# Reading the interface between a minibinder and bacterial ribosomal protein uS7

The starting design was a 94-residue, four-helix minibinder modelled against uS7, a protein of the bacterial small ribosomal subunit. All structures and binding effects here are computed, so experiments might show something different.

Target sequence: MIMVDGKKSVAESVLYGALDIIDGKGKGDPVEVMEQALDNVSPMVEVKSRRVGGATYQVPIEVRPVRRQALAMRWLIDASRNRGEKSMVAKLAAELMDASESRGSAVKKREDTHRMAEANKAFAHFRW

Starting binder sequence: ESEEERRERTLRGLDPEVVRRFERGYRRLAREAEREFRRIARVESPEEAERQMEELQHYTRRNLSRLRAPAFVEVIRIEMFPEENAEERRRLRQ

Predicted structure:
Amino acid sequence: MIMVDGKKSVAESVLYGALDIIDGKGKGDPVEVMEQALDNVSPMVEVKSRRVGGATYQVPIEVRPVRRQALAMRWLIDASRNRGEKSMVAKLAAELMDASESRGSAVKKREDTHRMAEANKAFAHFRW
Amino acid sequence: ESEEERRERTLRGLDPEVVRRFERGYRRLAREAEREFRRIARVESPEEAERQMEELQHYTRRNLSRLRAPAFVEVIRIEMFPEENAEERRRLRQ
Repeated sequence: MIMVDGKKSVAESVLYGALDIIDGKGKGDPVEVMEQALDNVSPMVEVKSRRVGGATYQVPIEVRPVRRQALAMRWLIDASRNRGEKSMVAKLAAELMDASESRGSAVKKREDTHRMAEANKAFAHFRW
Repeated sequence: ESEEERRERTLRGLDPEVVRRFERGYRRLAREAEREFRRIARVESPEEAERQMEELQHYTRRNLSRLRAPAFVEVIRIEMFPEENAEERRRLRQ
């Protein structure tokens, strides 16, 4: 029953401190940067494309299941820890900005995982 | 192991209350978004349908961020303090 409030507070400080850094860079709404990073890192993302009035829209809520979000979050944190910036706050900010633009180690991890999953599906045809 | 079972295993390290709130909120948001999407598909004016789709996308992303932030904080806690959360981290990384 021991959840140290200081450690939850430190974790909150890391996330919101990273968003503050992103805000200071003038790259737009930092929450949107975070959301784009999460979407870009999510494994096996199925974004439902809808055509309305000649334009195509991506409806992110059709991305299933919600449990994949924890994996994307973990990949972002792992990638952040391996960066060279001086603090975890700065590391996470940089990784979120890179991931939002489809760059960085977390996006690469997702791409590698997706490539491996597609290879395994093709191989599975010969095992069943 | 089913795809659902593997995904559920990924969440095991998180606080159950955080997971429950995330899952309930996400399901509610998904149902709302699907209902609105079906309604917009019946709008006859293409310009009005486009405007309403943009509003739906904005609403959906704003509400999704409210669901994701607590979960992200929890993952940060587990990954930043691995010795103190070794069991939780091991479960999360399975």

The binder's long third helix lay across the target. Near its end, Phe72, Val73, Val75 and Ile76 covered a largely hydrophobic patch that included the target's Ala11, Val14, Leu15, Met34, Leu38, Met73 and Ile77. Further back, binder Arg61 and Arg68 faced an acidic stretch, target Glu32, Glu35 and Asp39, while the start of the helix rested against target Tyr57. Helices 1 and 2 added salt bridges to the target's Arg67 and Arg50, respectively.

## Arg27→Met

Binder Arg27, in helix 2, had no consistent contact with the target. Computed binding was essentially unchanged with methionine, and the starting design remained the working design. Methionine found no partner either, which probably explains why losing the charge mattered so little.

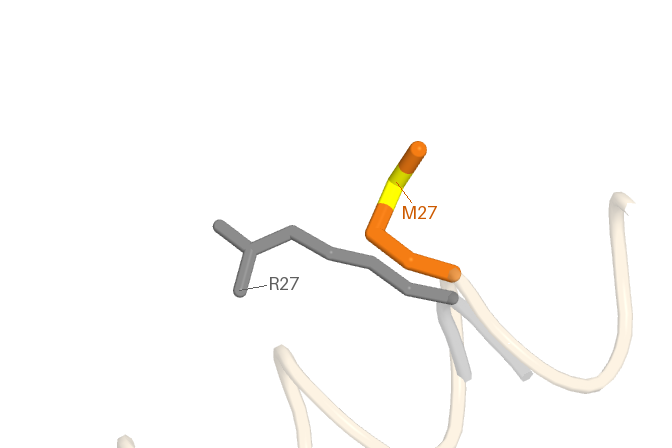
Arg27→Met with the old binder overlaid on the new pose, old side chain gray and new one orange; target residues, blue in close-ups, are too distant to appear. In every panel, a dashed line is a polar contact in that particular model; the text follows the consensus of the predictions, so the two can differ.

## Glu8→Asp

In helix 1, Glu8 formed a salt bridge with target Arg67. The mutant was about as good a predicted binder and was not kept. Aspartate, one methylene shorter, lost the bridge, suggesting that this ion pair contributed little on its own.

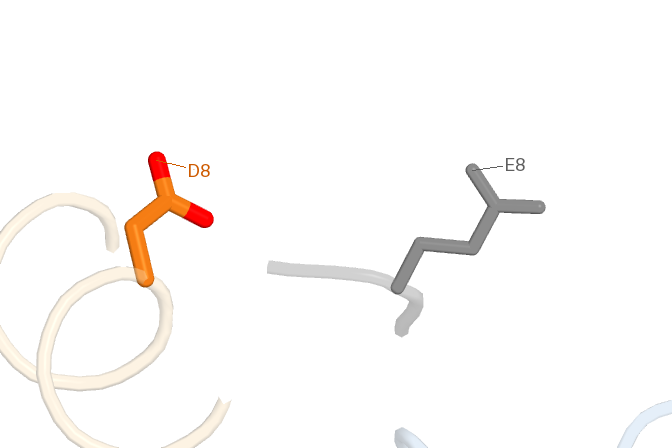
Glu8→Asp with the old binder overlaid on the new pose and no target residue near enough to draw.

## Arg68→Gln

Arg68 in helix 3 lay against target Glu35, Leu38 and Met73 and formed salt bridges with Glu35 and Asp39. Computed binding went up with glutamine, and this mutant became the working design.

Gln68 gave up the bridges but stayed against Leu38 and Met73 and hydrogen-bonded to target Gln69. A shorter, neutral side chain may suit the edge of the hydrophobic patch, since salt bridges do not always repay the cost of stripping water from charged groups.

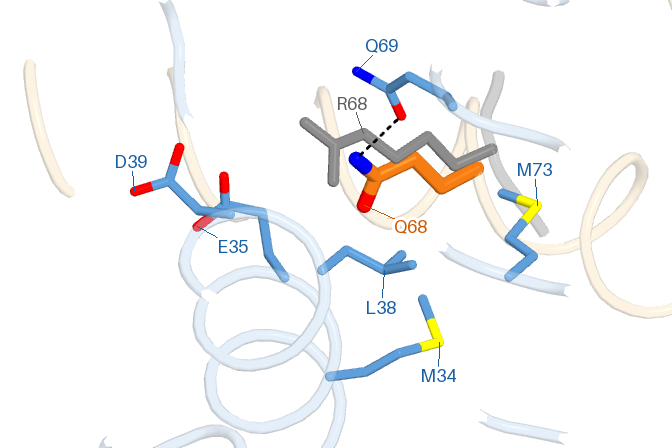
Arg68→Gln among target Met34, Glu35, Leu38, Asp39, Gln69 and Met73.

## Val73→Ala

Val73, also in helix 3, touched the target's Ala11, Glu12 and Leu15. Alanine made a poorer predicted binder, so valine stayed. Ala73 reached only Glu12, and the likely cost was leaving the nonpolar surface of Ala11 and Leu15 less well covered.

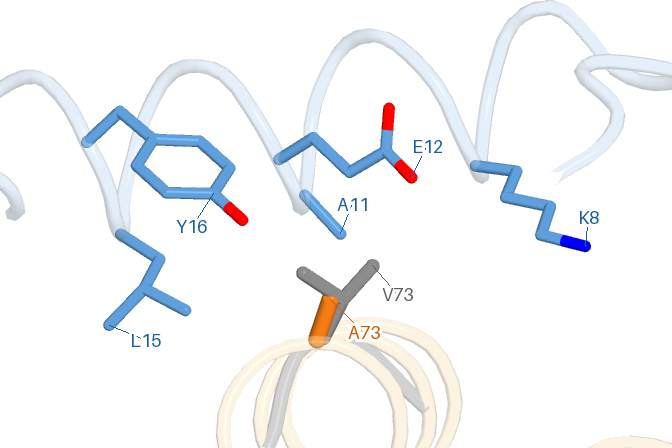
Val73→Ala beside target Lys8, Ala11, Glu12, Leu15 and Tyr16.

## Ser65→Gly

In the working design, Ser65 of helix 3 rested against target Val31. The glycine mutant was a better predicted binder and was carried forward along with Gln68.

Gly65 only grazed target Val31, Met34 and Glu35, while binder Arg62 settled against target Asp29 and Glu32, losing its salt bridge to Asp29. Glycine usually destabilizes a helix, so the gain may mean that removing the side chain let the two surfaces fit more comfortably.

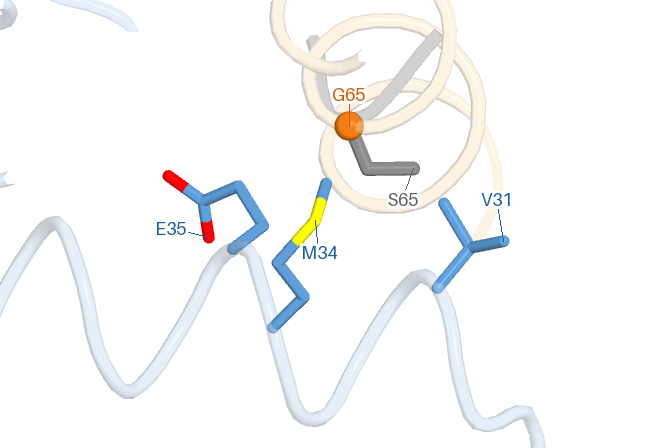
Ser65→Gly opposite target Val31, Met34 and Glu35.

## Ile76→Leu

Near the end of helix 3, Ile76 contacted target Ala11, Val14, Leu15 and Ile77. Swapping it for its isomer left computed binding level, and isoleucine was retained. Leu76 lost Ala11 but held the others, so this site apparently tolerated different branching in a hydrophobic side chain of equal size.

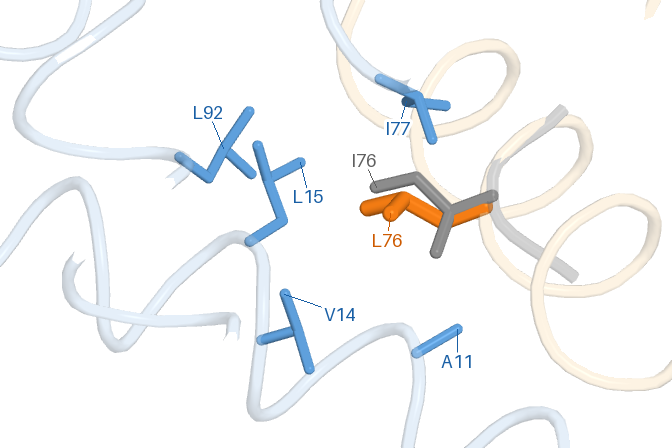
Ile76→Leu with target Ala11, Val14, Leu15, Ile77 and Leu92.

## Phe72→Tyr

The ring of Phe72 reached from helix 3 into a pocket lined by target Leu15, Met34, Leu38, Met73, Leu76, Ile77 and Leu96. With tyrosine, computed binding went down, and the mutant was dropped.

Tyr72 still touched Met34, Leu38 and Met73, but exchanged the rest of the pocket for contact with target Gln69 and a hydrogen bond to target Glu35. A hydroxyl is costly to bury without a partner, and it probably drew the ring toward the polar rim.

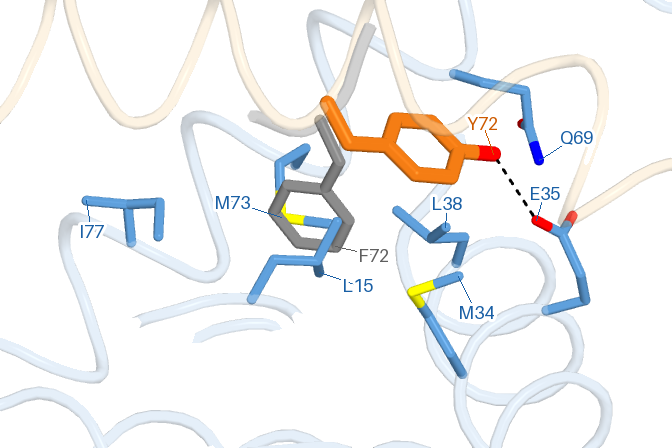
Phe72→Tyr amid target Leu15, Met34, Glu35, Leu38, Gln69, Met73 and Ile77.

## Arg9→Tyr

Arg9 in helix 1 had no lasting partner on the target. The mutant was neither a better nor a poorer predicted binder and was set aside. Tyr9 also stayed out of the interface, where an aromatic ring presumably had nothing to offer.

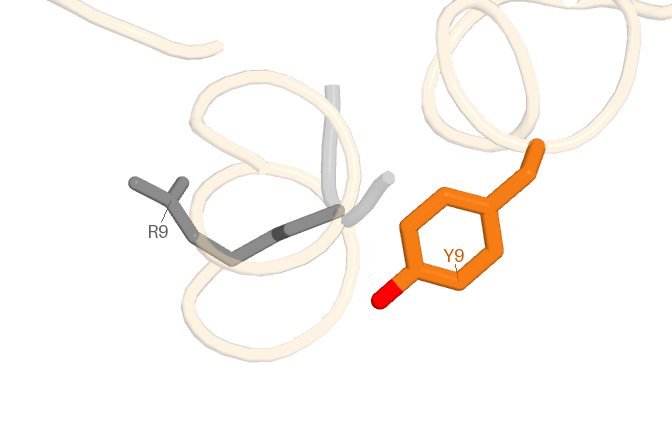
Arg9→Tyr with the old binder superimposed on the new pose and no target residue within drawing range.

## Arg7→Val + Phe72→Asp + Ile76→Leu

Arg7 of helix 1 brushed target Leu71 and Arg74, Phe72 filled the pocket, and Ile76 covered the patch beside it. This combination was a far poorer predicted binder and was discarded.

It could not be placed reliably on the target, so there were no new contacts to interpret. Asp72 is the main suspect, because it offered a small, charged group to a nonpolar pocket and Ile76→Leu alone had been neutral, but its effect was not isolated.

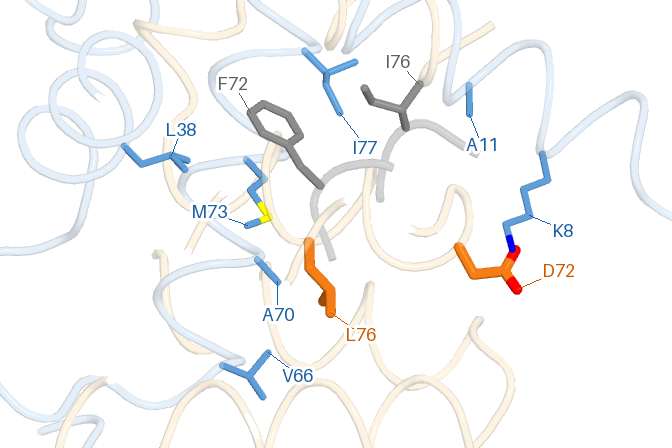
Phe72→Asp + Ile76→Leu, with the mutant overlaid on the earlier design's pose, near target residues including Ala11, Leu38, Met73 and Ile77.

## Gln57→Arg

Gln57 in helix 3 had touched target Tyr57 and the backbone of Gln58 at the start, but had no persistent contact in the working design. Computed binding hardly moved with arginine, so glutamine stayed. Arg57 merely skimmed target Gln36, apparently too lightly to matter.

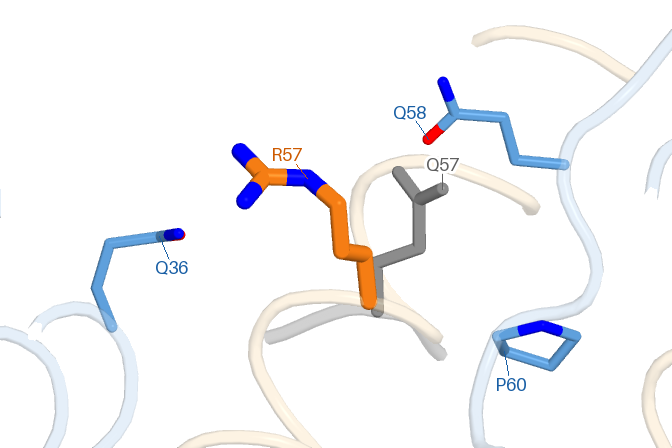
Gln57→Arg near target Gln36, Gln58 and Pro60.

## Arg9→Glu + Ala41→Tyr + Gly65→Glu

Arg9 lay outside the interface, Ala41 in helix 2 lightly touched target Val52, and Gly65 sat just against target Val31, Met34 and Glu35. Computed binding went down sharply, and none of these mutations was kept.

No dependable bound arrangement emerged. Glu65 plausibly crowded a tight spot while bringing negative charge close to target Glu32 and Glu35, although the bulky Tyr41 or the charge reversal at position 9 could have contributed.

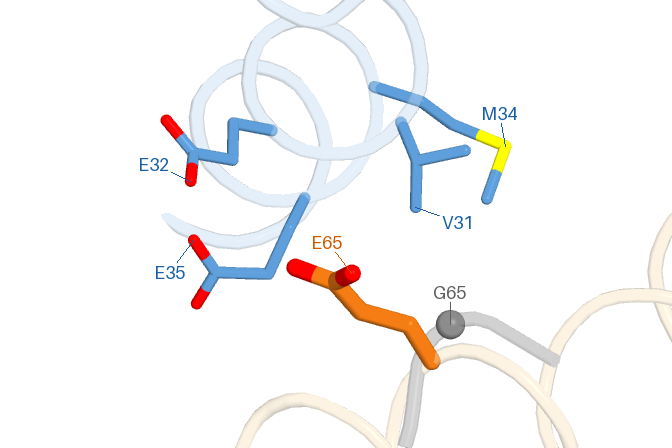
Gly65→Glu facing target Val31, Glu32, Met34 and Glu35.

## Phe72→Asn

Here only Phe72 changed, replacing the ring in the target's hydrophobic pocket with a small amide. The result was a far poorer predicted binder, and phenylalanine stayed.

Asn72 touched target Met73 and hydrogen-bonded to target Gln69, while the binder's Gln68 and Ala71 both lost contacts. As with tyrosine, a hydrogen bond at the rim seemed a poor substitute for filling the pocket.

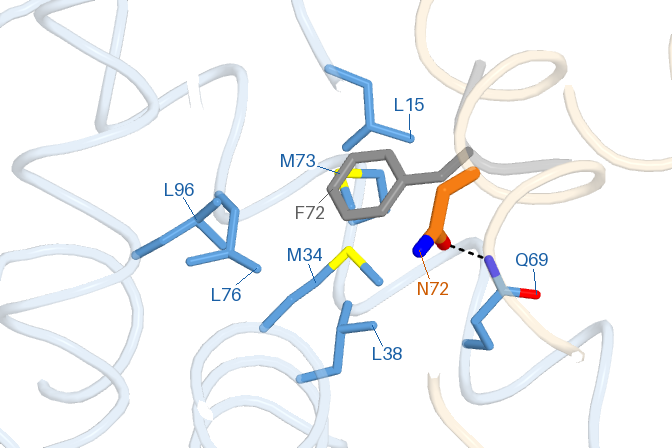
Phe72→Asn with target Leu15, Met34, Leu38, Gln69, Met73, Leu76 and Leu96.

## Ala71→Leu + Phe81→Ser + Arg89→Ala

Ala71 in helix 3 contacted target Met73, Phe81 in the following loop lay against target Lys7 and Val10, and Arg89 in helix 4 had no regular partner. Together the mutations made a far better predicted binder, which became the working design.

Leu71 remained on Met73, Ser81 made glancing contact with target Arg81, and Ala89 just reached target Val10. Leucine may have covered the methionine more fully, and removing two bulky side chains may have let helix 4 settle along the target. None was tested alone, so the credit belongs to the set.

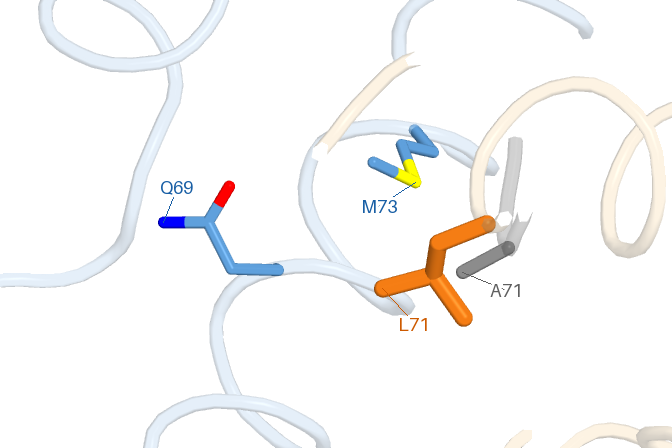
Ala71→Leu next to target Gln69 and Met73.

## Glu23→Asp

Glu23 of helix 2 made only faint contact with target Val66. Shortening it left computed binding about the same, and the change was not adopted. Asp23 touched Val66 just as faintly, as might be expected of a peripheral position.

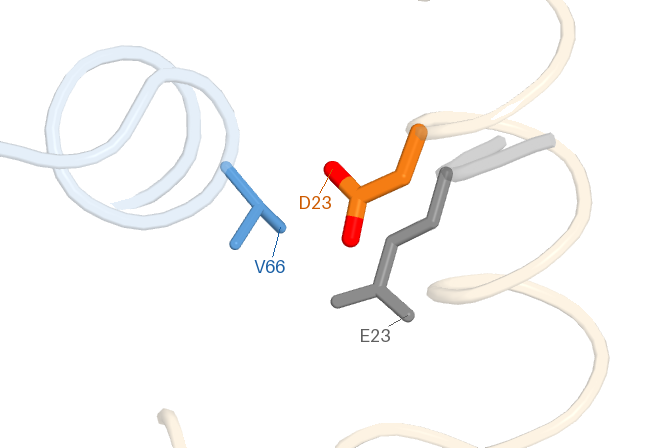
Glu23→Asp beside target Val66.

## Val73→Ile

Val73 still sat against target Ala11, Glu12 and Leu15. The isoleucine mutant was a comparable predicted binder, so valine was retained. Ile73 preserved those contacts and added target Tyr16, although helix 2 lost contacts with target Arg50 and Val52. Taken with the alanine result, this suggests that valine was already large enough.

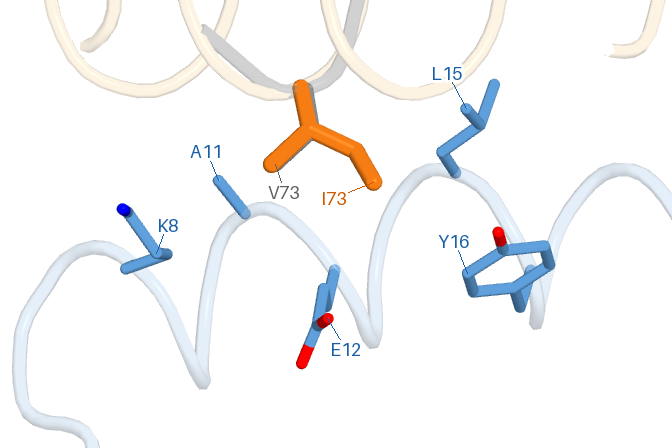
Val73→Ile against target Lys8, Ala11, Glu12, Leu15 and Tyr16.

## Arg61→Gln

Arg61 in helix 3 lay along target Glu32 and Glu35, forming a salt bridge with the latter. Computed binding held steady with glutamine, and the working design was unchanged. Gln61 touched the same residues and hydrogen-bonded to target Glu35 and Gln36, which probably made up for the lost ion pair.

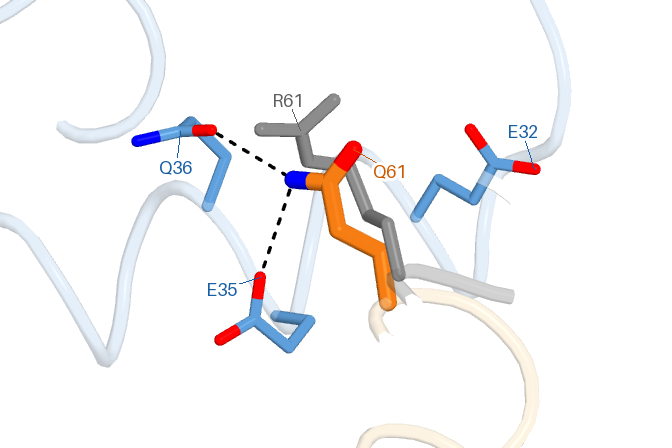
Arg61→Gln with target Glu32, Glu35 and Gln36.

## Arg7→Ser

By now Arg7 in helix 1 leaned on target Leu71, close to the like charge of target Arg67. Serine made no real difference to computed binding and was not kept. Ser7 hydrogen-bonded to target Arg74 instead, so reduced repulsion and a new polar contact may have offset the lost packing.

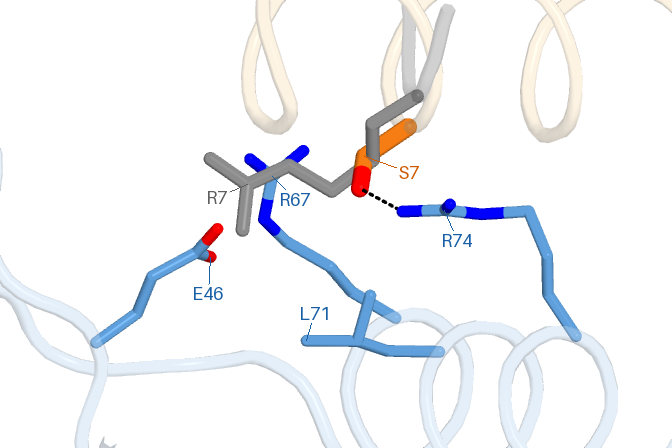
Arg7→Ser near target Glu46, Arg67, Leu71 and Arg74.

## Arg6→Met + Phe72→His + Val73→Leu

Arg6 in helix 1 formed a salt bridge with target Asp78, while lying against target Arg74 and near Arg81. Phe72 occupied the pocket, and Val73 covered target Ala11, Glu12 and Leu15. Computed binding went down steeply, and the mutant was rejected.

The binder shifted on the target. Met6 kept only Arg74, and Leu73 held valine's contacts while adding target Tyr16. His72 touched target Leu38 and Met73 and hydrogen-bonded to Gln69, but lost Leu15, Met34, Leu76 and Ile77. That retreat resembled those of Tyr72 and Asn72, making histidine the likeliest cause, though the other mutations may have shared in it.

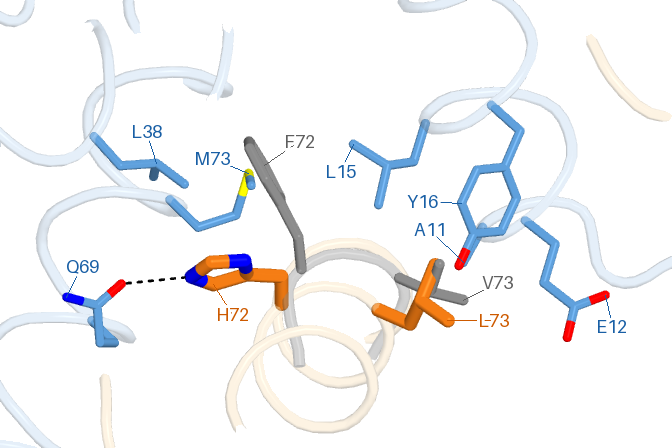
Phe72→His + Val73→Leu among target Ala11, Glu12, Leu15, Tyr16, Leu38, Gln69 and Met73.

## The final design and what uS7 wants from a binder

The best design of the series carried Ser65→Gly + Arg68→Gln + Ala71→Leu + Phe81→Ser + Arg89→Ala and was a far better predicted binder than the start. Its confidently modelled interface retained the hydrophobic core, with helix 4 running along target Lys7, Val10, Ser13 and Val14 and reaching Arg81, Ser87 and Met88.

Final binder sequence: ESEEERRERTLRGLDPEVVRRFERGYRRLAREAEREFRRIARVESPEEAERQMEELQHYTRRNLGRLQAPLFVEVIRIEMSPEENAEEARRLRQ

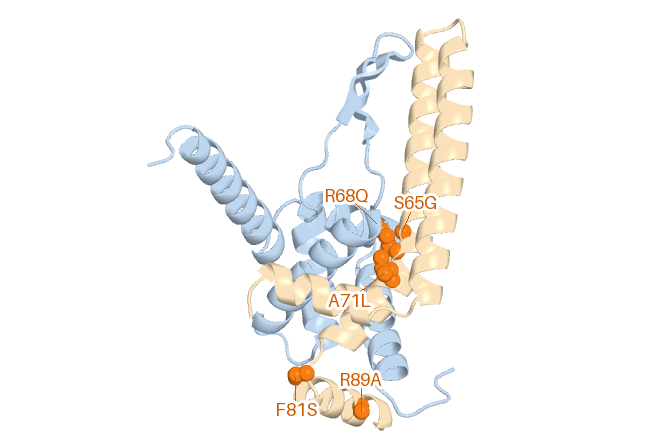
The whole final complex, with the target pale blue, the binder pale orange and side chains that differ from the start as orange spheres.

Above all, the predictions favored a nonpolar face at the end of binder helix 3. Phenylalanine at position 72 filled the target's pocket around Leu15, Met34, Leu38 and Ile77, and every mutant with a more polar residue there was a poorer predicted binder. Beside it, position 73 accepted valine or isoleucine but suffered with alanine, and position 76 accepted isoleucine or leucine.

Where that helix crossed the target's acidic stretch, the predictions favored glycine at binder position 65 and neutral glutamine at 68, with arginine or glutamine serving equally at 61. Close fit seemed to count for more there than salt bridges. Leu71, Ser81 and Ala89 were favored as a group, while single mutations at binder positions 7, 8, 9, 23, 27 and 57 changed little. The modelled results argue against polarity at 72, against shrinking 73 and, less certainly, against a large acidic side chain at 65.